The target is a Spx/MgsR family RNA polymerase-binding regulatory protein from a Planctomycetota bacterium.

Target sequence: MEMFGYRQCGTCRKAQQWLREHGHEIAMKPIRDTPPTVSQLRSMLEYLGGNRKRLINTSSKDYRESGLKDRLSDLSDDALMRELRSNGNLIKRPFLLCDGGGTTGFKEDEWRELLGPLPS

Starting nanobody, numbered sequentially along the chain: QVQLVESGGGLVQAGGSLRLSCTASGYTHSFNAMAWYRQAPGKERELVAAINNIGRTKYADSVKGRFTISRDNTKNTVSLQMDSLKPEDTAVYYCNALQIIVALRIRTQFWGQGTQVTVSS

The two are predicted to dock like this:
Amino acid sequence: MEMFGYRQCGTCRKAQQWLREHGHEIAMKPIRDTPPTVSQLRSMLEYLGGNRKRLINTSSKDYRESGLKDRLSDLSDDALMRELRSNGNLIKRPFLLCDGGGTTGFKEDEWRELLGPLPS
Amino acid sequence: QVQLVESGGGLVQAGGSLRLSCTASGYTHSFNAMAWYRQAPGKERELVAAINNIGRTKYADSVKGRFTISRDNTKNTVSLQMDSLKPEDTAVYYCNALQIIVALRIRTQFWGQGTQVTVSS
Repeated sequence: MEMFGYRQCGTCRKAQQWLREHGHEIAMKPIRDTPPTVSQLRSMLEYLGGNRKRLINTSSKDYRESGLKDRLSDLSDDALMRELRSNGNLIKRPFLLCDGGGTTGFKEDEWRELLGPLPS
Repeated sequence: QVQLVESGGGLVQAGGSLRLSCTASGYTHSFNAMAWYRQAPGKERELVAAINNIGRTKYADSVKGRFTISRDNTKNTVSLQMDSLKPEDTAVYYCNALQIIVALRIRTQFWGQGTQVTVSS
């Protein structure tokens, strides 16, 4: 299980604390310095059901200034992954990967669904 | 297309052991959880054991201490080691895999065809 984010992000700190309260002590990987790999970004896109916007920090100044919004429909998945890796500020955080799943942003219902369920 | 194939069932005397194995094909990622269910004649299908993507396990009370579930995510395989078998364990055992696409709120279960386990007294 890997979580990417940064310490100044209040939502990322909330997510890390939530993991701790649920028995998961993991270090937050600094998303700018050690961004997810292309393979991890590709897997996350699949776990997001192909929703590219959930992969991207669309509220960021970097998103607006990079022109990515206007180019997004013309980019291949590989080109998108490479652009996200070149600037970790473009990647939606917190970014959580585990075996068989992942999600971006801290939504407690999603995180419970990802980490809690056992078949009944 | 996802397919689950069970193996390791058969006839064994009470007190004996069996190891069930189930391999998933047609899916390149790990599943969120894998499990074994069983159904005896005239009874409803019941959960025997489950293991999720973070290694948490759950067992039916009737099998605790005798059965052990394990998974190998590199091979998409789940196994059930069944020790100290009793005639009451006689059933068809089904492999189950759970896929969750959290962003779409989709839960999909895949089922194997089942393998017969018969424990004679």

All structures and binding outcomes here are computed predictions, and none comes from an experiment.

## Trial 1: I101F

The I101F variant and the starting nanobody, our first running best, are predicted to bind about equally: true or false? False; the variant is predicted to bind better. In the binder's CDR3, I101 only grazes target Y47 and G49, whereas F101 packs against Y47. The larger, flat ring probably suits the tyrosine better. Binder V102 also gains contact with target T103. I101F is carried forward.

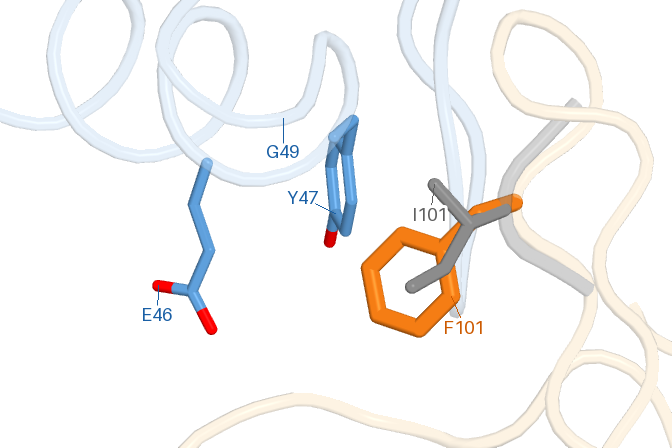
I101F near target E46, Y47 and G49, with the old side chain gray, the new one orange and target residues blue. Dashes in these pictures mark polar contacts in a single prediction; the text follows the consensus of the predictions, so the two can differ.

## Trial 2: F31W, A50V, A103M

Is the variant with F31W, A50V and A103M predicted to bind more strongly than the running best, or more weakly? Far more weakly. In the running best, binder F31 (CDR1) skims target D99 and G100, A50 (CDR2) rests on target P119, and A103 (CDR3) on target L48. All three replacements are larger, so crowding is plausible, but the variant has no reliable modelled pose in which to check. None is kept.

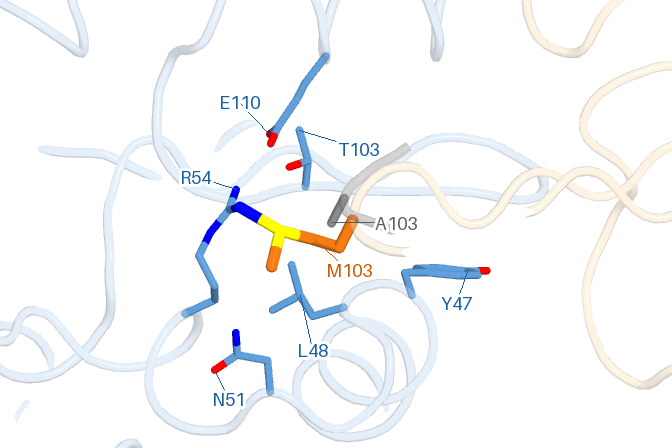
A103M near target Y47, L48 and R54.

## Trial 3: A33V

If we introduce A33V, does predicted binding go down? No, it holds about steady. Alanine and valine at this CDR1 position both pack against target P119, so the extra bulk seems tolerated but adds little. Binder L47 shifts from target S120 to P119, and binder K58 gains a hydrogen bond to the P119 backbone. The running best is unchanged.

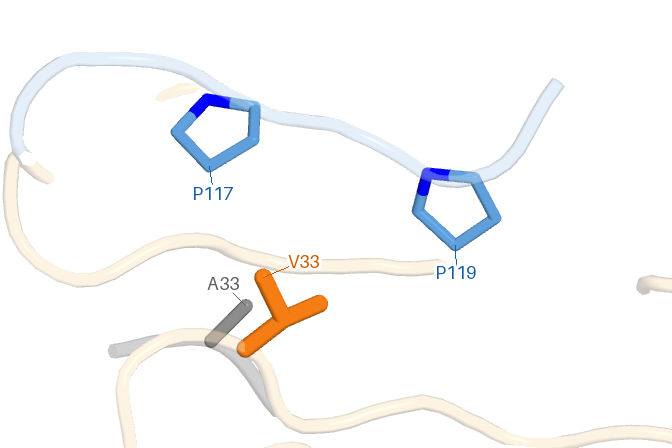
A33V beside target P117 and P119.

## Trial 4: F31Y, N53Y, R107K

Combining F31Y, N53Y and R107K leaves predicted binding about the same: true or false? False; it is far worse. Binder Y31 only brushes target G100. In CDR2, Y53 spreads over target C98, D99 and G100, keeping the asparagine's hydrogen bond to the target's L114 backbone but losing the one to D99. In CDR3, K107 retains the salt bridge to target E113, while binder I100 loses contact with that residue. No single mutation can be blamed, and all are dropped.

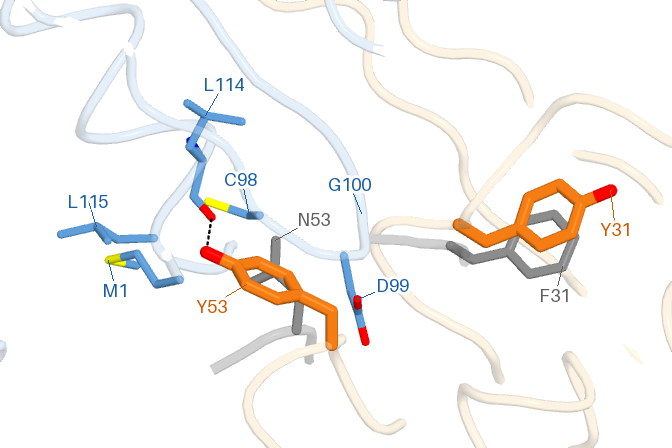
N53Y and F31Y near target C98, D99, G100 and L114.

## Trial 5: H29R, A33I, N53D

Which better describes the H29R, A33I, N53D variant: a stronger predicted binder than the running best, or a weaker one? A weaker one. In CDR1, R29 forms a salt bridge with target E46, where histidine made a hydrogen bond, and I33 reaches target L118 as well as P119. Binder D53 trades hydrogen bonds to the target's D99 and L114 backbone for one to G100. Placing a negative charge beside target D99 may outweigh the gains, though that mutation is not tested alone. The running best stands.

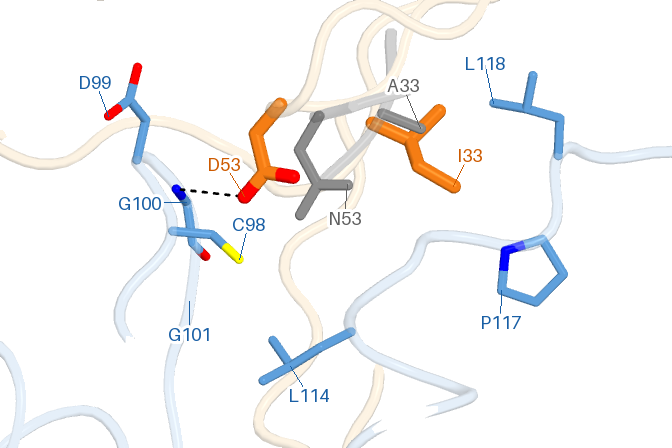
N53D and A33I near target D99, G100, L114 and L118.

## Trial 6: F31N, T57L, L98R

Does predicted binding go down with F31N, T57L and L98R? Yes, it drops sharply. Beforehand, binder F31 and T57 (CDR2) only graze the target, the latter at L118, and binder L98 (CDR3) has no lasting contact. Afterwards, no trustworthy pose emerges, so contacts cannot explain the loss. The mutations are discarded.

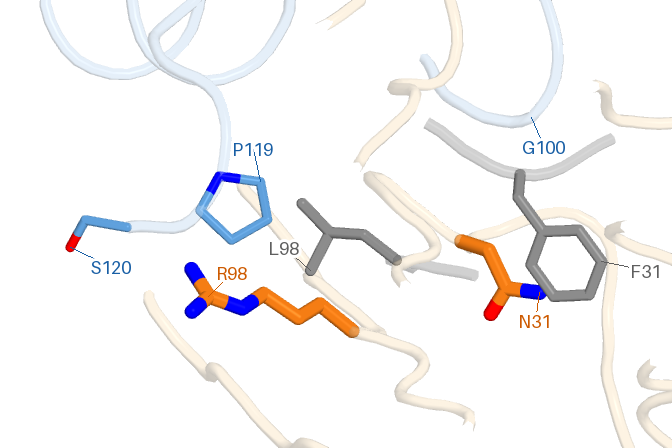
F31N and L98R, with target G100, P119 and S120.

## Trial 7: S30K, F31G, L104Y

The S30K, F31G, L104Y variant is expected to bind about as well as the running best: true or false? False; it is expected to bind far worse. In the running best, binder S30 (CDR1) lies against target D99, and L104 (CDR3) against target L48 and G49. The variant has no dependable pose and is dropped. Every replacement of binder F31 has come with a large loss, which hints that it supports the loop's shape, but other mutations always accompany it.

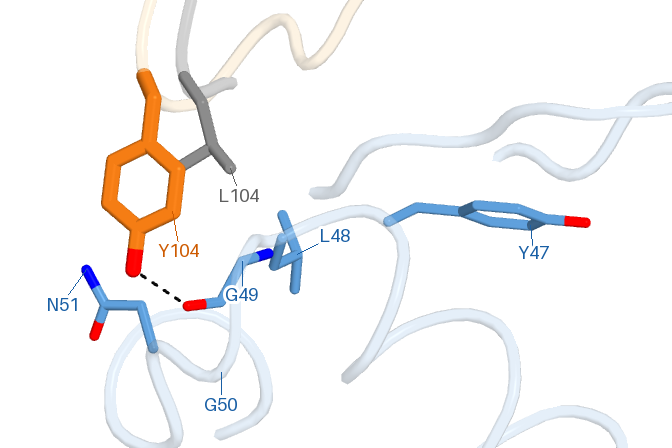
L104Y near target Y47, L48 and G49.

## Trial 8: A33V, R56S, L98E

Do A33V, R56S and L98E make a stronger predicted binder than the running best, or a weaker one? A stronger one. Binder V33 now packs on target G116 instead of P119. In CDR2, S56 only skims target L118, where arginine packed, and binder E98, like the leucine, makes no steady contact. Binder N52 gains packing on target G116 and a hydrogen bond to the L115 backbone, and binder K58 bonds to the target's P119 backbone. Since A33V alone changes little, the gain probably needs at least one of the other mutations, perhaps to let CDR2 settle against the target's tail. All three are carried forward.

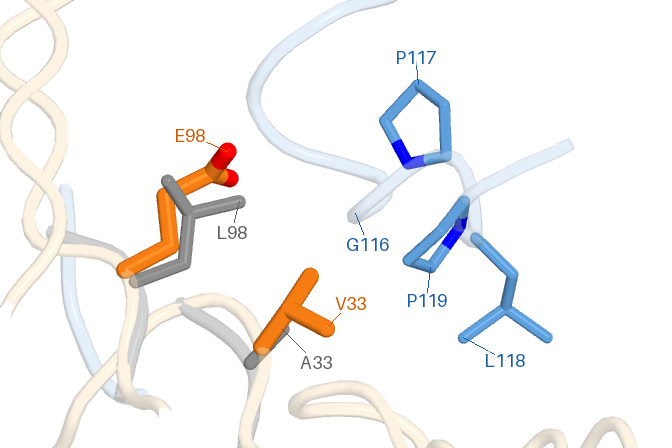
A33V and L98E beside target residues G116 to P119.

## Trial 9: I54L

If we introduce I54L, does predicted binding fall? No, it rises. In the binder's CDR2, I54 packs on target H24, while L54 also reaches target L115. Leucine is the same size but branches farther from the backbone, which may place its hydrophobic tip better. The gain comes even though binder N53 loses its hydrogen bond to the target's L114 backbone. I54L joins the running best.

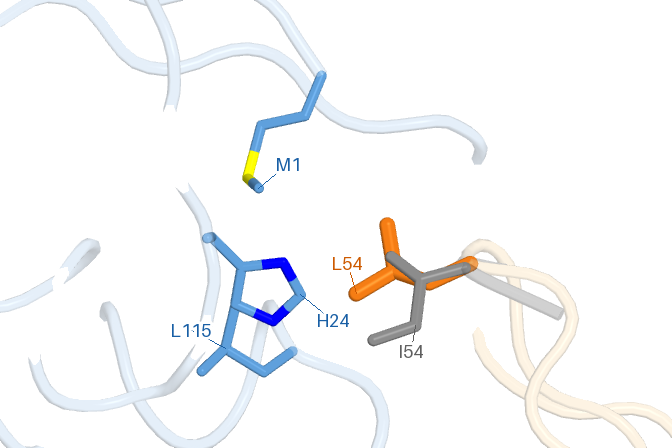
I54L near target M1, H24 and L115.

## Trial 10: T28D, Q99R, T108E

Adding T28D, Q99R and T108E leaves predicted binding about equal: true or false? False; the variant is predicted to bind better. None of these binder positions, 28 in CDR1 or 99 and 108 in CDR3, holds a steady target contact before or after. Elsewhere, binder I100 gains packing on target L114, and binder N53 moves from target D99 to G100, giving up a hydrogen bond. The new charges may influence loop shape, but the contacts offer no clear explanation. All three are kept.

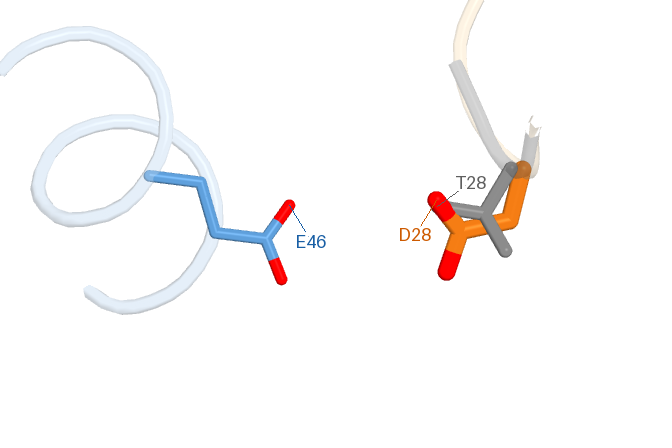
T28D with target E46.

## Trial 11: R107Y

Is the R107Y variant a stronger predicted binder than the running best, or a weaker one? A much weaker one. Binder R107 forms a salt bridge with E113 on a target helix. Tyrosine still packs against E113 but cannot pair with its charge, the likely reason for the loss. Binder I100 also slips off target L114. Charge may not be the whole story, since the lysine variant in trial 4 keeps the bridge and fares badly, albeit with other mutations. R107 stays.

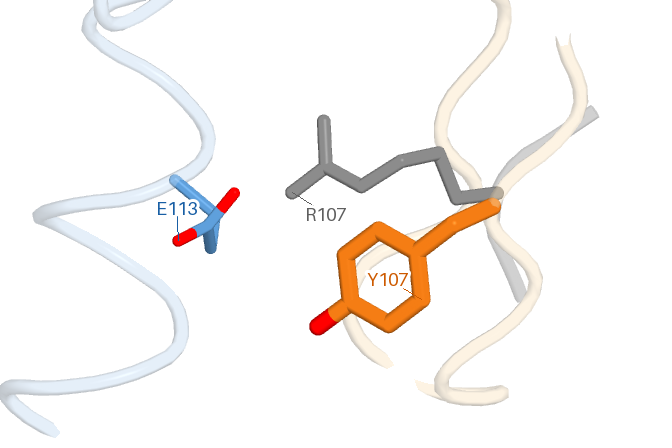
R107Y beside target E113.

## Trial 12: F101I

With F101I, does predicted binding go down? Yes, it drops. Binder F101 packs against target Y47, while isoleucine only brushes Y47, L48 and G49. Hydrogen bonds gained from binder H29 to target Y47 and from binder N53 to the target's D99 backbone do not make up the difference. This reversal of trial 1 supports the value of the aromatic ring, and F101 stays.

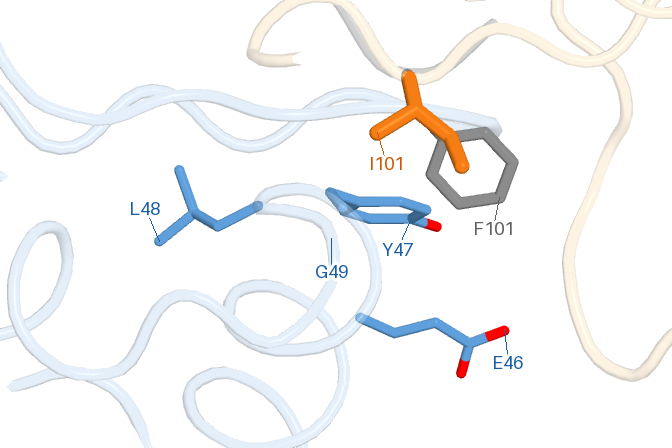
F101I near target Y47, L48 and G49.

## Trial 13: N52G

The N52G variant and the running best are predicted to bind about equally: true or false? False; the variant comes out far worse. Binder N52 hydrogen-bonds to the backbone of target L115 and G116 and packs on G116 and L118. Glycine has no side chain to do this and merely grazes L118. Binder V33 also shifts from target G116 to L118 and P119. The asparagine appears to pin the target's tail in place, and it is retained.

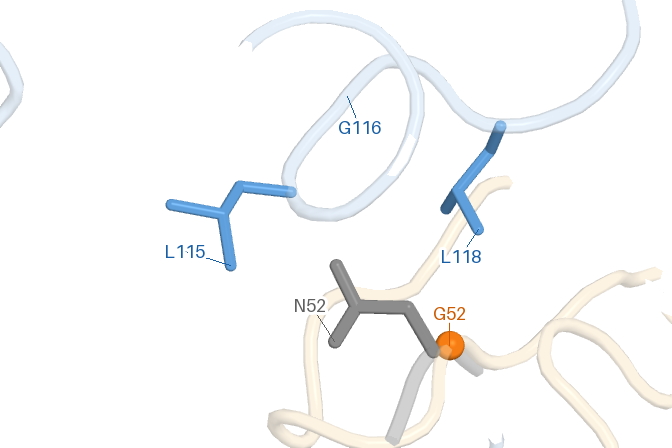
N52G beside target L115, G116 and L118.

## Trial 14: L54V, S56R, I106L

Which describes the L54V, S56R, I106L variant: stronger predicted binding than the running best, or weaker? Far weaker. Binder L54 packs on target L115, whereas the shorter V54 contacts target H24 instead. Binder R56 only skims target H22 and L118, and CDR3 position 106 has no steady contact with either side chain. Losing the reach to L115 would fit trial 9, and a cost for arginine would fit trial 8, but the effects cannot be separated. None is kept.

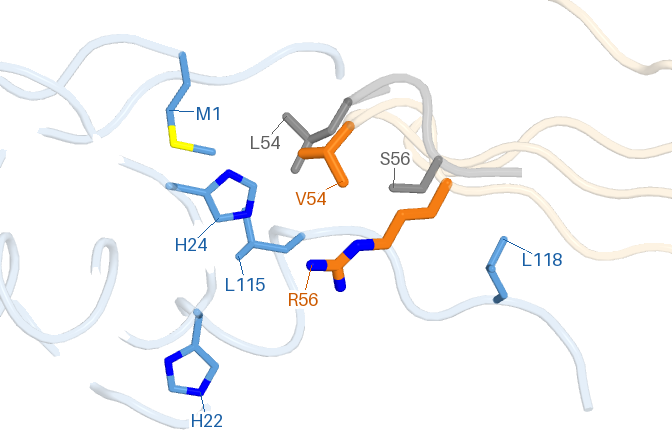
L54V and S56R near target H22, H24, L115 and L118.

## Trial 15: L104G

If we introduce L104G, does predicted binding go down? Yes, steeply. Binder L104 packs against target L48 and G49, and glycine keeps no steady contact. Binder H29 also loses its packing on target E46, and binder I100 on target L114. Removing the leucine probably costs a hydrophobic anchor and may loosen CDR3. L104 stays.

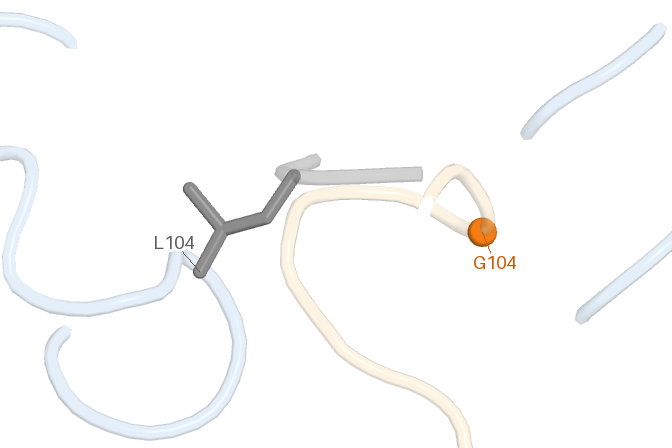
L104G, with the old binder laid onto the new pose and no target residue close enough to be drawn.

## Trial 16: I51G, T57I, I100F

The I51G, T57I, I100F variant is predicted to match the running best: true or false? False; it is predicted to bind far worse. Binder positions 51 and 57 in CDR2 only graze target L118, before and after. Binder I100 packs on target E113 and L114, but F100 merely brushes E113, G116 and P117. The ring may fit poorly here, or glycine at 51 may destabilize CDR2, and this trial cannot tell which. All three are dropped.

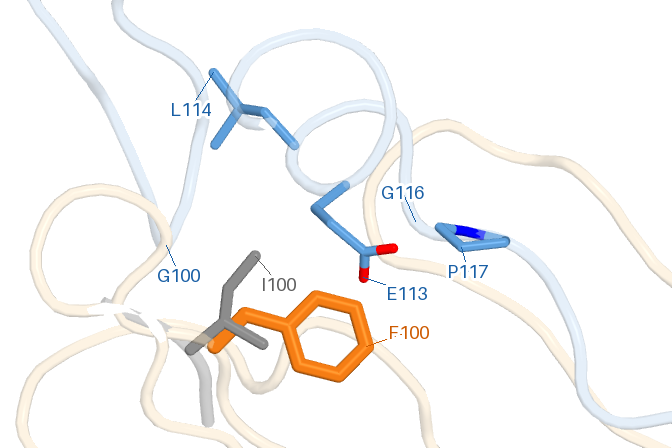
I100F near target E113, L114, G116 and P117.

## What the target wants

The best design overall comes from trial 10 and carries T28D, A33V, I54L, R56S, L98E, Q99R, I101F and T108E. It is predicted to bind far better than the starting nanobody, with a confidently modelled interface.

Final sequence: QVQLVESGGGLVQAGGSLRLSCTASGYDHSFNVMAWYRQAPGKERELVAAINNLGSTKYADSVKGRFTISRDNTKNTVSLQMDSLKPEDTAVYYCNAERIFVALRIREQFWGQGTQVTVSS

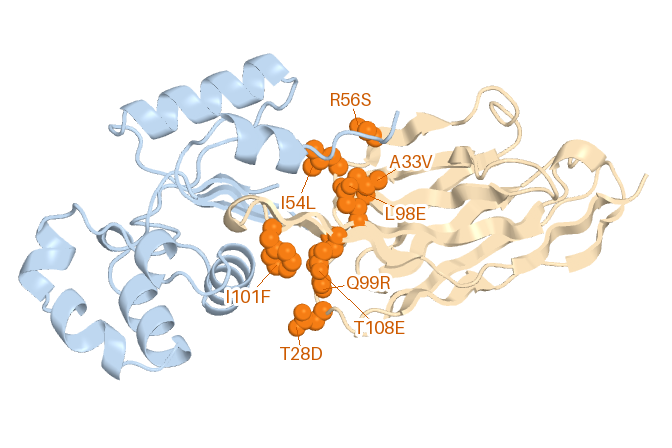
The final complex, with the target pale blue, the binder pale orange and side chains that differ from the start as orange spheres.

The predictions favor a CDR3 that combines hydrophobic packing with positive charge. Single mutations support an aromatic ring at binder 101 against target Y47, leucine at 104 against target L48 and G49, and arginine at 107 opposite target E113. In CDR2, they support asparagine at 52 to hydrogen-bond with the target's L115 and G116 backbone, and leucine at 54 to reach L115.

Other modelled contacts have no isolated test. Binder I100, V102 and A103 add nonpolar packing around target L114 and L48, and binder R105 pairs with target D109. Binder H29 hydrogen-bonds to target E46, binder S30 and N73 to target D99, and binder K58 to the target's P119 backbone.

The predictions argue against glycine at binder 52 or 104, tyrosine at 107 and isoleucine at 101. More tentatively, because the evidence comes from combined mutations, they favor leaving binder F31, N53, T57 and I100 alone and keeping position 56 small.